# Fitting a Nanobody to Glycine Cleavage System H Protein

How do you grip a surface where oily side chains, exposed backbone and charges of both signs lie side by side? Covering the oily parts is generally favorable, but any polar group that loses its water in the process needs a new partner. That is the problem posed by this patch of strands, loops and helical residues on glycine cleavage system H protein from Neoptera.

Here is the target: MRMARLVIRISRCAAKTLVSHGRTDLIGTIPARTPLLTAIRSITTTRYLRTERWYTDKHEWVTVDGKVGTVGISDYAQEALGDVVYVQLPDVGSTIKKGEECGALESVKAASELISPVSGKVIEKNESVESKPSLINTSCYKDGWLFKVELSEKDEVKSLMNEESYNTFLKETDAH

And here is our starting nanobody: EVQLVESGGGLVQAGGSLRLSCVASGITISGRSMAWYRQPPGNERDWVATIDGDKTVYADSVKGRFTVSRDNAKNTLYLQMNSLEPEDTATYYCWDSKSQIWGQGTLVTVSS

All the structures and outcomes we discuss are computed, and none is measured. Residues are numbered sequentially along each chain, without an antibody numbering scheme.

At the start, the binder's CDR2 lies against target V92, G93, K121 and I123, while CDR1 reaches target E127 and CDR3 reaches target E124. The framework takes part too, with its W47 resting on target I123 and E150. Each trial changes the best design so far, which we call the working design, and is judged against it.

## Trial 1: Position 57

We begin in CDR2 with V to W at position 57, and predicted binding is reduced. The valine nestles against target V92, G93 and K121. With tryptophan, the model cannot place the binder reliably, so we have no new contacts to inspect. Perhaps the double ring is too bulky for this spot. We keep valine.

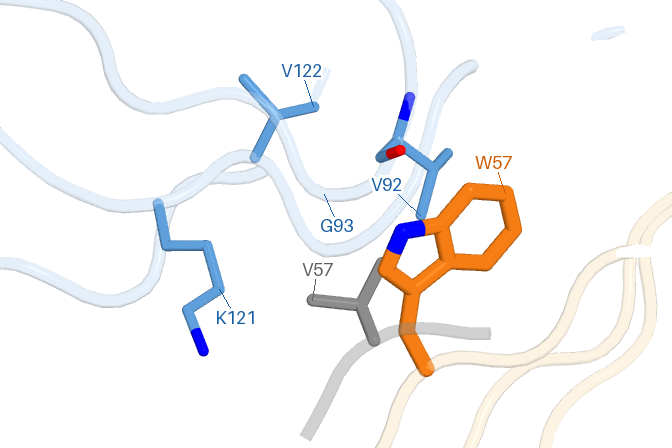
V to W at binder position 57, with the old side chain in gray, the new one in orange, and target V92, G93, K121 and V122 in blue. In every panel, a dashed line is a polar contact in that particular model; some don't hold up in repeat predictions, and the text doesn't count them.

## Trial 2: Position 52

D to E at position 52, also in CDR2, leaves predicted binding essentially unchanged. The aspartate touches target V92 and sits near another negative charge, target E127. Glutamate, one carbon longer, leans on E127 instead of V92, and binder T50 loses its packing against target I123. The like charges remain neighbors, which may be why nothing is gained. Aspartate stays.

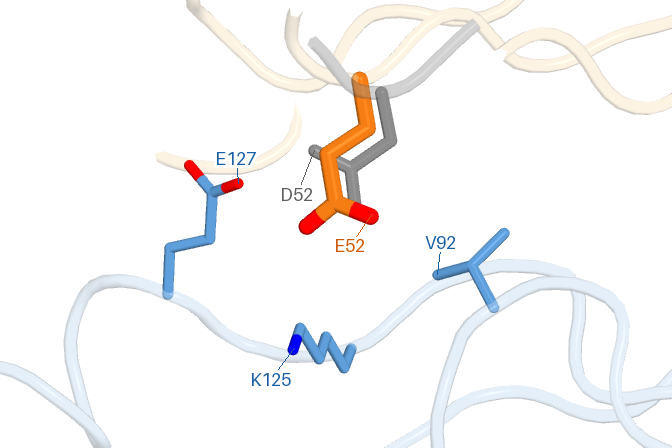
D to E at binder position 52, with target V92, K125 and E127.

## Trial 3: Position 31

In CDR1, G to S at position 31 is predicted to be harmless, though no real help. Glycine only grazes target E127, and serine does the same. The added hydroxyl apparently finds little to do at the rim of the interface, and we do not carry it forward.

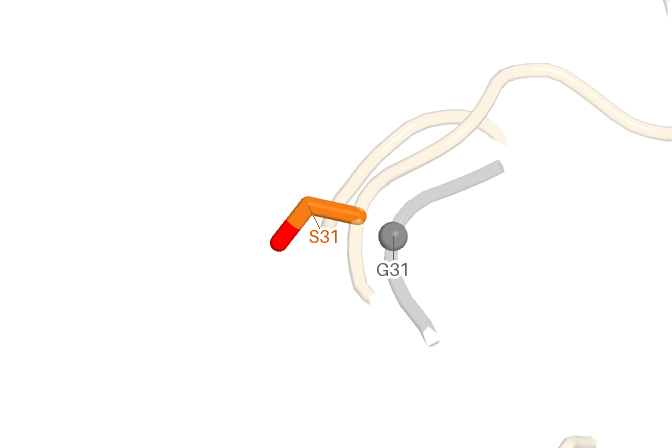
G to S at binder position 31, with no target residue near enough to draw.

## Trial 4: Positions 97 and 98

Now take two CDR3 mutations together, S to T at position 97 and K to R at position 98. Predicted affinity increases. Threonine preserves the serine's hydrogen bond to target E124 and, with one more methyl group, also meets target W145. Next door, the lysine merely brushed target S128, whereas arginine forms a salt bridge with target E127.

Either the packing or the charge pair could account for the gain, and this trial cannot separate them. Both mutations enter the working design.

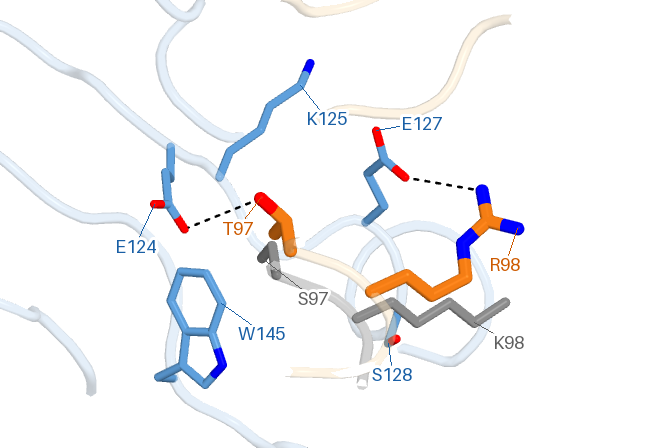
S to T at binder position 97 and K to R at position 98, with target E124, E127, S128 and W145.

## Trial 5: Position 57

With V to Y at position 57, the nanobody is far less likely to bind, by the model. Valine's contacts with target V92, G93 and K121 give way to a complex too uncertain to interpret. Taken with the tryptophan result, this suggests that a broad, rigid ring fits poorly here. The working design stands.

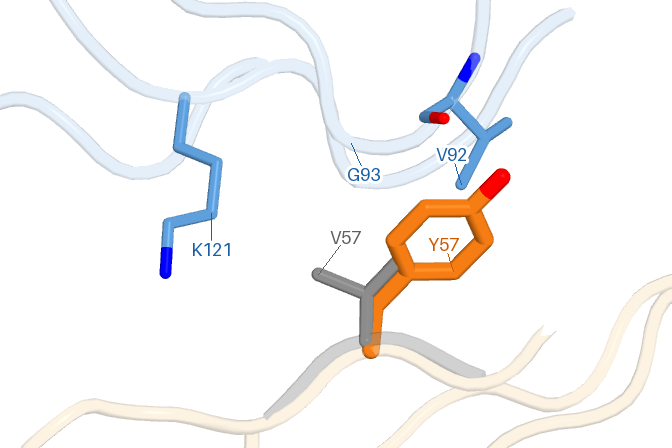
V to Y at binder position 57, laid onto the earlier design's pose, with target V92, G93 and K121.

## Trial 6: Position 57

V to I at position 57 is predicted to stabilize the complex. Isoleucine retains the contacts with target V92 and G93 and exchanges K121 for the hydrophobic I123. The binder also shifts, bringing its W47 against target K121 and its W95 into packing contact with target E124.

Notice how modest the chemical step is: isoleucine keeps valine's branched shape and adds one carbon. That may be enough to fill the space without the crowding of a ring. We carry I57 forward.

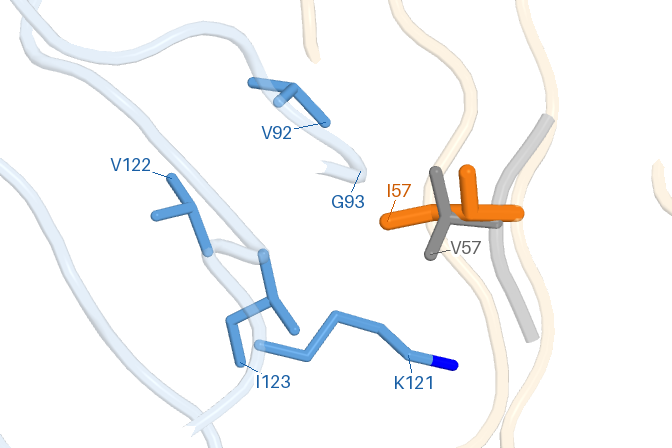
V to I at binder position 57, with target V92, G93, K121, V122 and I123.

## Trial 7: Position 98

Back in CDR3, we have R to F at position 98, and predicted affinity decreases sharply. In the shifted working design, the arginine has lost its salt bridge and only skims target E127 and S128. Yet phenylalanine leaves the model without a dependable arrangement. Such light contacts do not explain so large a loss, although a flexible cation plausibly suits this polar, acidic edge better than an oily ring. We keep R98.

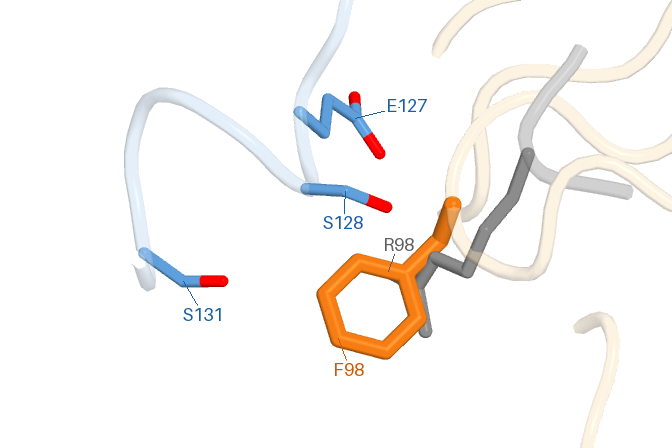
R to F at binder position 98, with target E127, S128 and S131.

## Trial 8: Position 100

Further along CDR3, Q to G at position 100 is predicted to be very harmful. Glutamine does two jobs, lying against target W145 and hydrogen bonding to target K148. Glycine has no side chain for either, and no trustworthy complex emerges. Extra backbone flexibility may add to the cost. Glutamine remains.

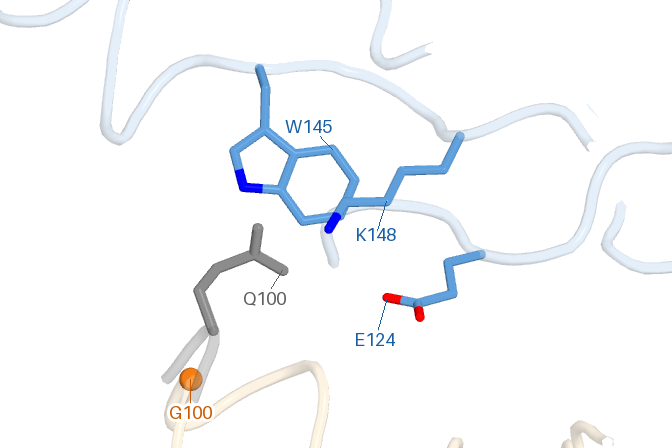
Q to G at binder position 100, with target E124, W145 and K148.

## Trial 9: Position 33

S to N at position 33, in CDR1, is predicted to destabilize the complex. Serine at this stage makes only glancing contact with target E127. Asparagine comes near target V92, E124, K125 and E127 without engaging any of them firmly.

Meanwhile the binder moves. Its framework E44 loses a salt bridge with target K154, and its W95 and T97 lose their packing against target E124. The penalty may therefore arise away from the mutation itself. We stay with serine.

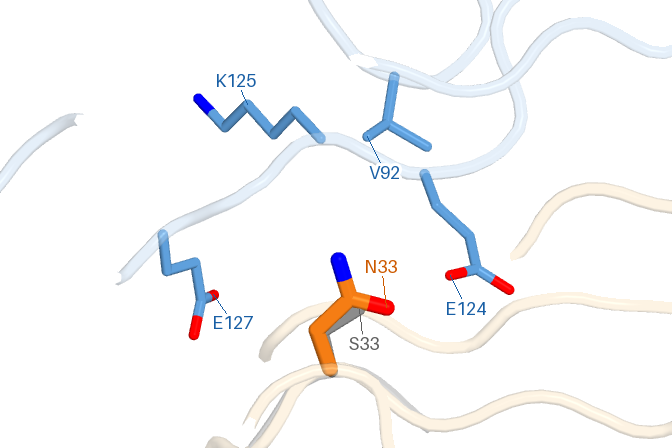
S to N at binder position 33, with the old binder laid onto the new pose beside target V92, E124, K125 and E127.

## Trial 10: Position 100

For Q to R at position 100, predicted binding is greatly reduced. We give up the glutamine that contacts target W145 and K148, and the model finds no convincing placement for the variant. Glutamine can accept a hydrogen bond from lysine, while arginine would confront it with another positive charge. Since glycine also fares badly, the amide's particular size and bonding probably matter. Q100 is retained.

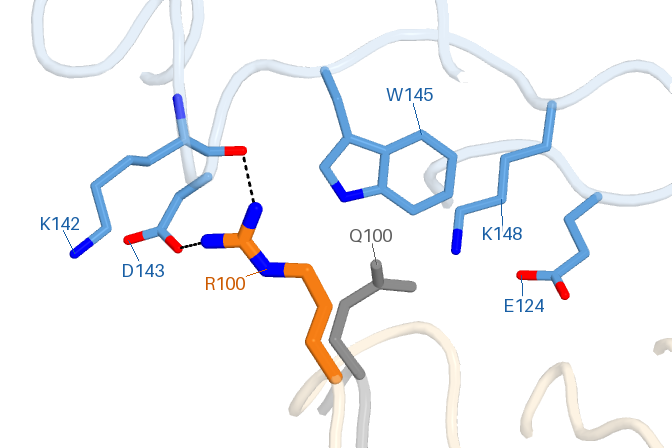
Q to R at binder position 100, with target E124, K142, D143, W145 and K148.

## Trial 11: Position 50

In CDR2, T to F at position 50 makes the nanobody much less likely to bind, by the model. Threonine hydrogen bonds to the backbone of target I123, in a strand. Phenylalanine's side chain cannot make that bond and needs far more room. Either could be the trouble, but the variant's geometry is too uncertain to tell us. We keep threonine.

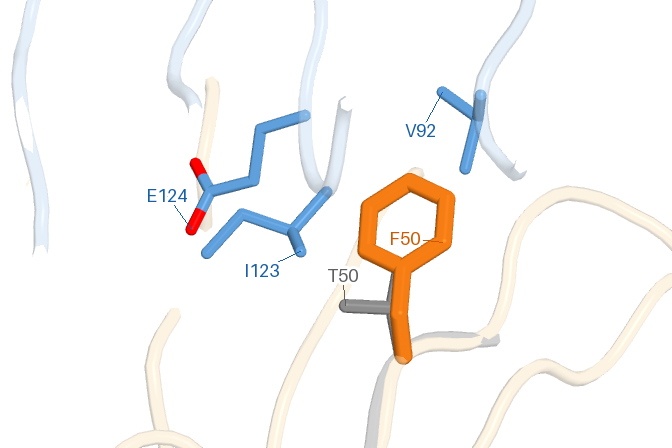
T to F at binder position 50, laid onto the earlier design's pose, with target V92, I123 and E124.

## Trial 12: Positions 50 and 57

Now pair T to D at position 50 with I to T at position 57. Together they are predicted to destabilize the complex severely. The original residues supply the bond to target I123's backbone and the packing against target V92, G93 and I123; the variant has no reliable docking arrangement.

Aspartate is normally unable to donate a side-chain hydrogen bond and is costly to bury, while threonine brings a hydroxyl to an oily patch. We cannot assign the loss to either alone, and neither is kept.

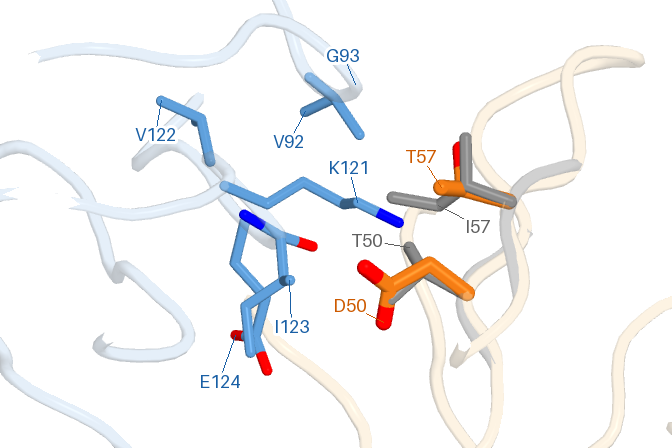
T to D at binder position 50 and I to T at position 57, laid onto the earlier design's pose, with target V92, G93, K121 and I123.

## Trial 13: Position 97

With T to W at position 97 in CDR3, predicted affinity decreases steeply. Threonine hydrogen bonds to target E124 and fits against both E124 and W145. Where the tryptophan variant would sit is unresolved. Serine and threonine are both accommodated here, so a reasonable inference is that this position calls for a small side chain with a hydroxyl. T97 stays.

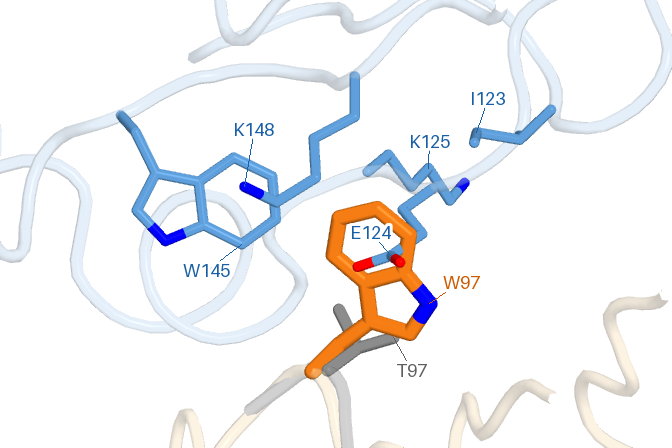
T to W at binder position 97, laid onto the earlier design's pose, with target I123, E124, K125, W145 and K148.

## Trial 14: Position 53

G to K at position 53, in CDR2, is predicted to be helpful. Neither residue makes a consistent contact with the target, so the contacts offer no explanation. Lysine might restrain the loop or offset nearby negative charge, but that is conjecture. K53 joins the working design.

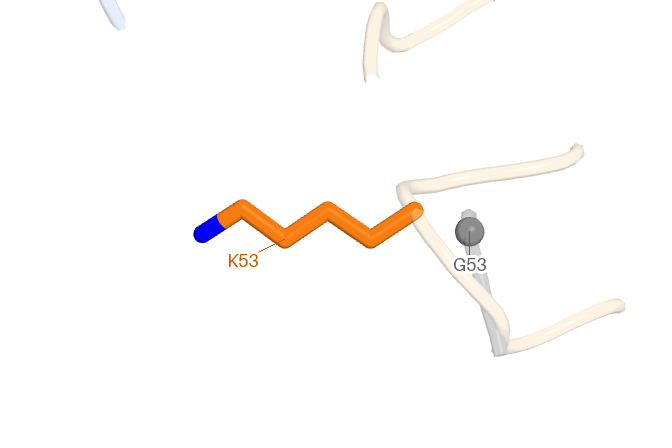
G to K at binder position 53, with no target residue near enough to draw.

## Trial 15: Positions 52 and 58

Within CDR2, we combine D to E at position 52 with Y to F at position 58, and predicted binding is improved. Like the aspartate, glutamate sits near the negative charge of target E127, but it adds contact with target V92 and a salt bridge to target K125. Binder S33 also gains a hydrogen bond to E127. Position 58 bonds to target K121 through its own backbone, so that link survives the loss of the hydroxyl.

Recall that the same glutamate mutation made little difference in trial 2. The intervening changes may have given it a better setting, or F58 may contribute. We keep both without crediting either alone.

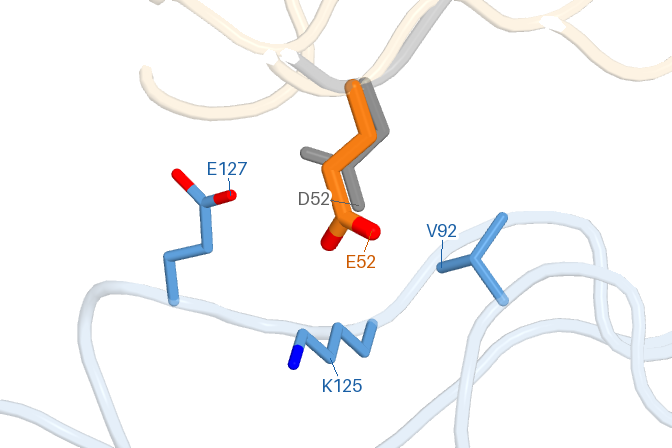
D to E at binder position 52, with target V92, K125 and E127.

## What this target wants

The working design after that trial is the best overall: EVQLVESGGGLVQAGGSLRLSCVASGITISGRSMAWYRQPPGNERDWVATIEKDKTIFADSVKGRFTVSRDNAKNTLYLQMNSLEPEDTATYYCWDTRSQIWGQGTLVTVSS

It differs from the start by E52, K53, I57, F58, T97 and R98. By the model, it is far more likely to bind than the starting nanobody, although confidence in its interface is only moderate.

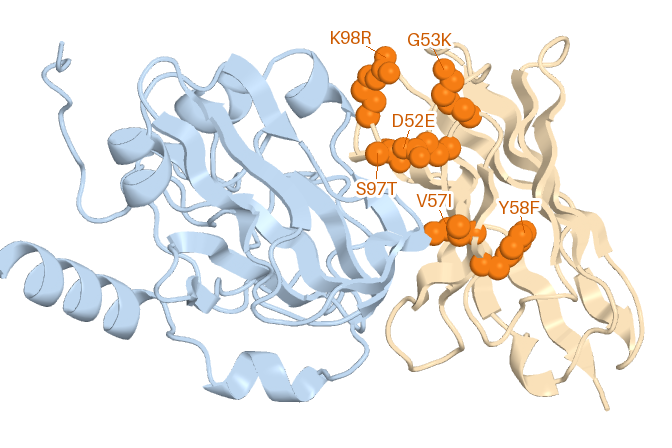
The whole final complex, with the target in pale blue, the binder in pale orange, and side chains that differ from the start as orange spheres.

The predictions favor compact hydrophobic packing over target V92, G93 and I123. That means a branched aliphatic side chain at binder position 57, with isoleucine the best tried, alongside framework W47 and a small hydrogen-bonding residue at position 50.

Around that center, they favor matched polar partners. In the final model, binder W95 and Q100 hydrogen bond to target E124, with T97 resting against that same glutamate and Q100 against target W145. Binder E44, E52 and D60 pair with target K154, K125 and K121, respectively, and the small S33 bonds to target E127. The favored design also carries positive charges at 53 and 98, though their roles are unclear.

What should we avoid? The predictions argue against aromatic rings at binder positions 50, 57, 97 and 98, asparagine at 33, and glycine or arginine in place of Q100. At the close contacts, they favor small steps in size that preserve the chemistry already there.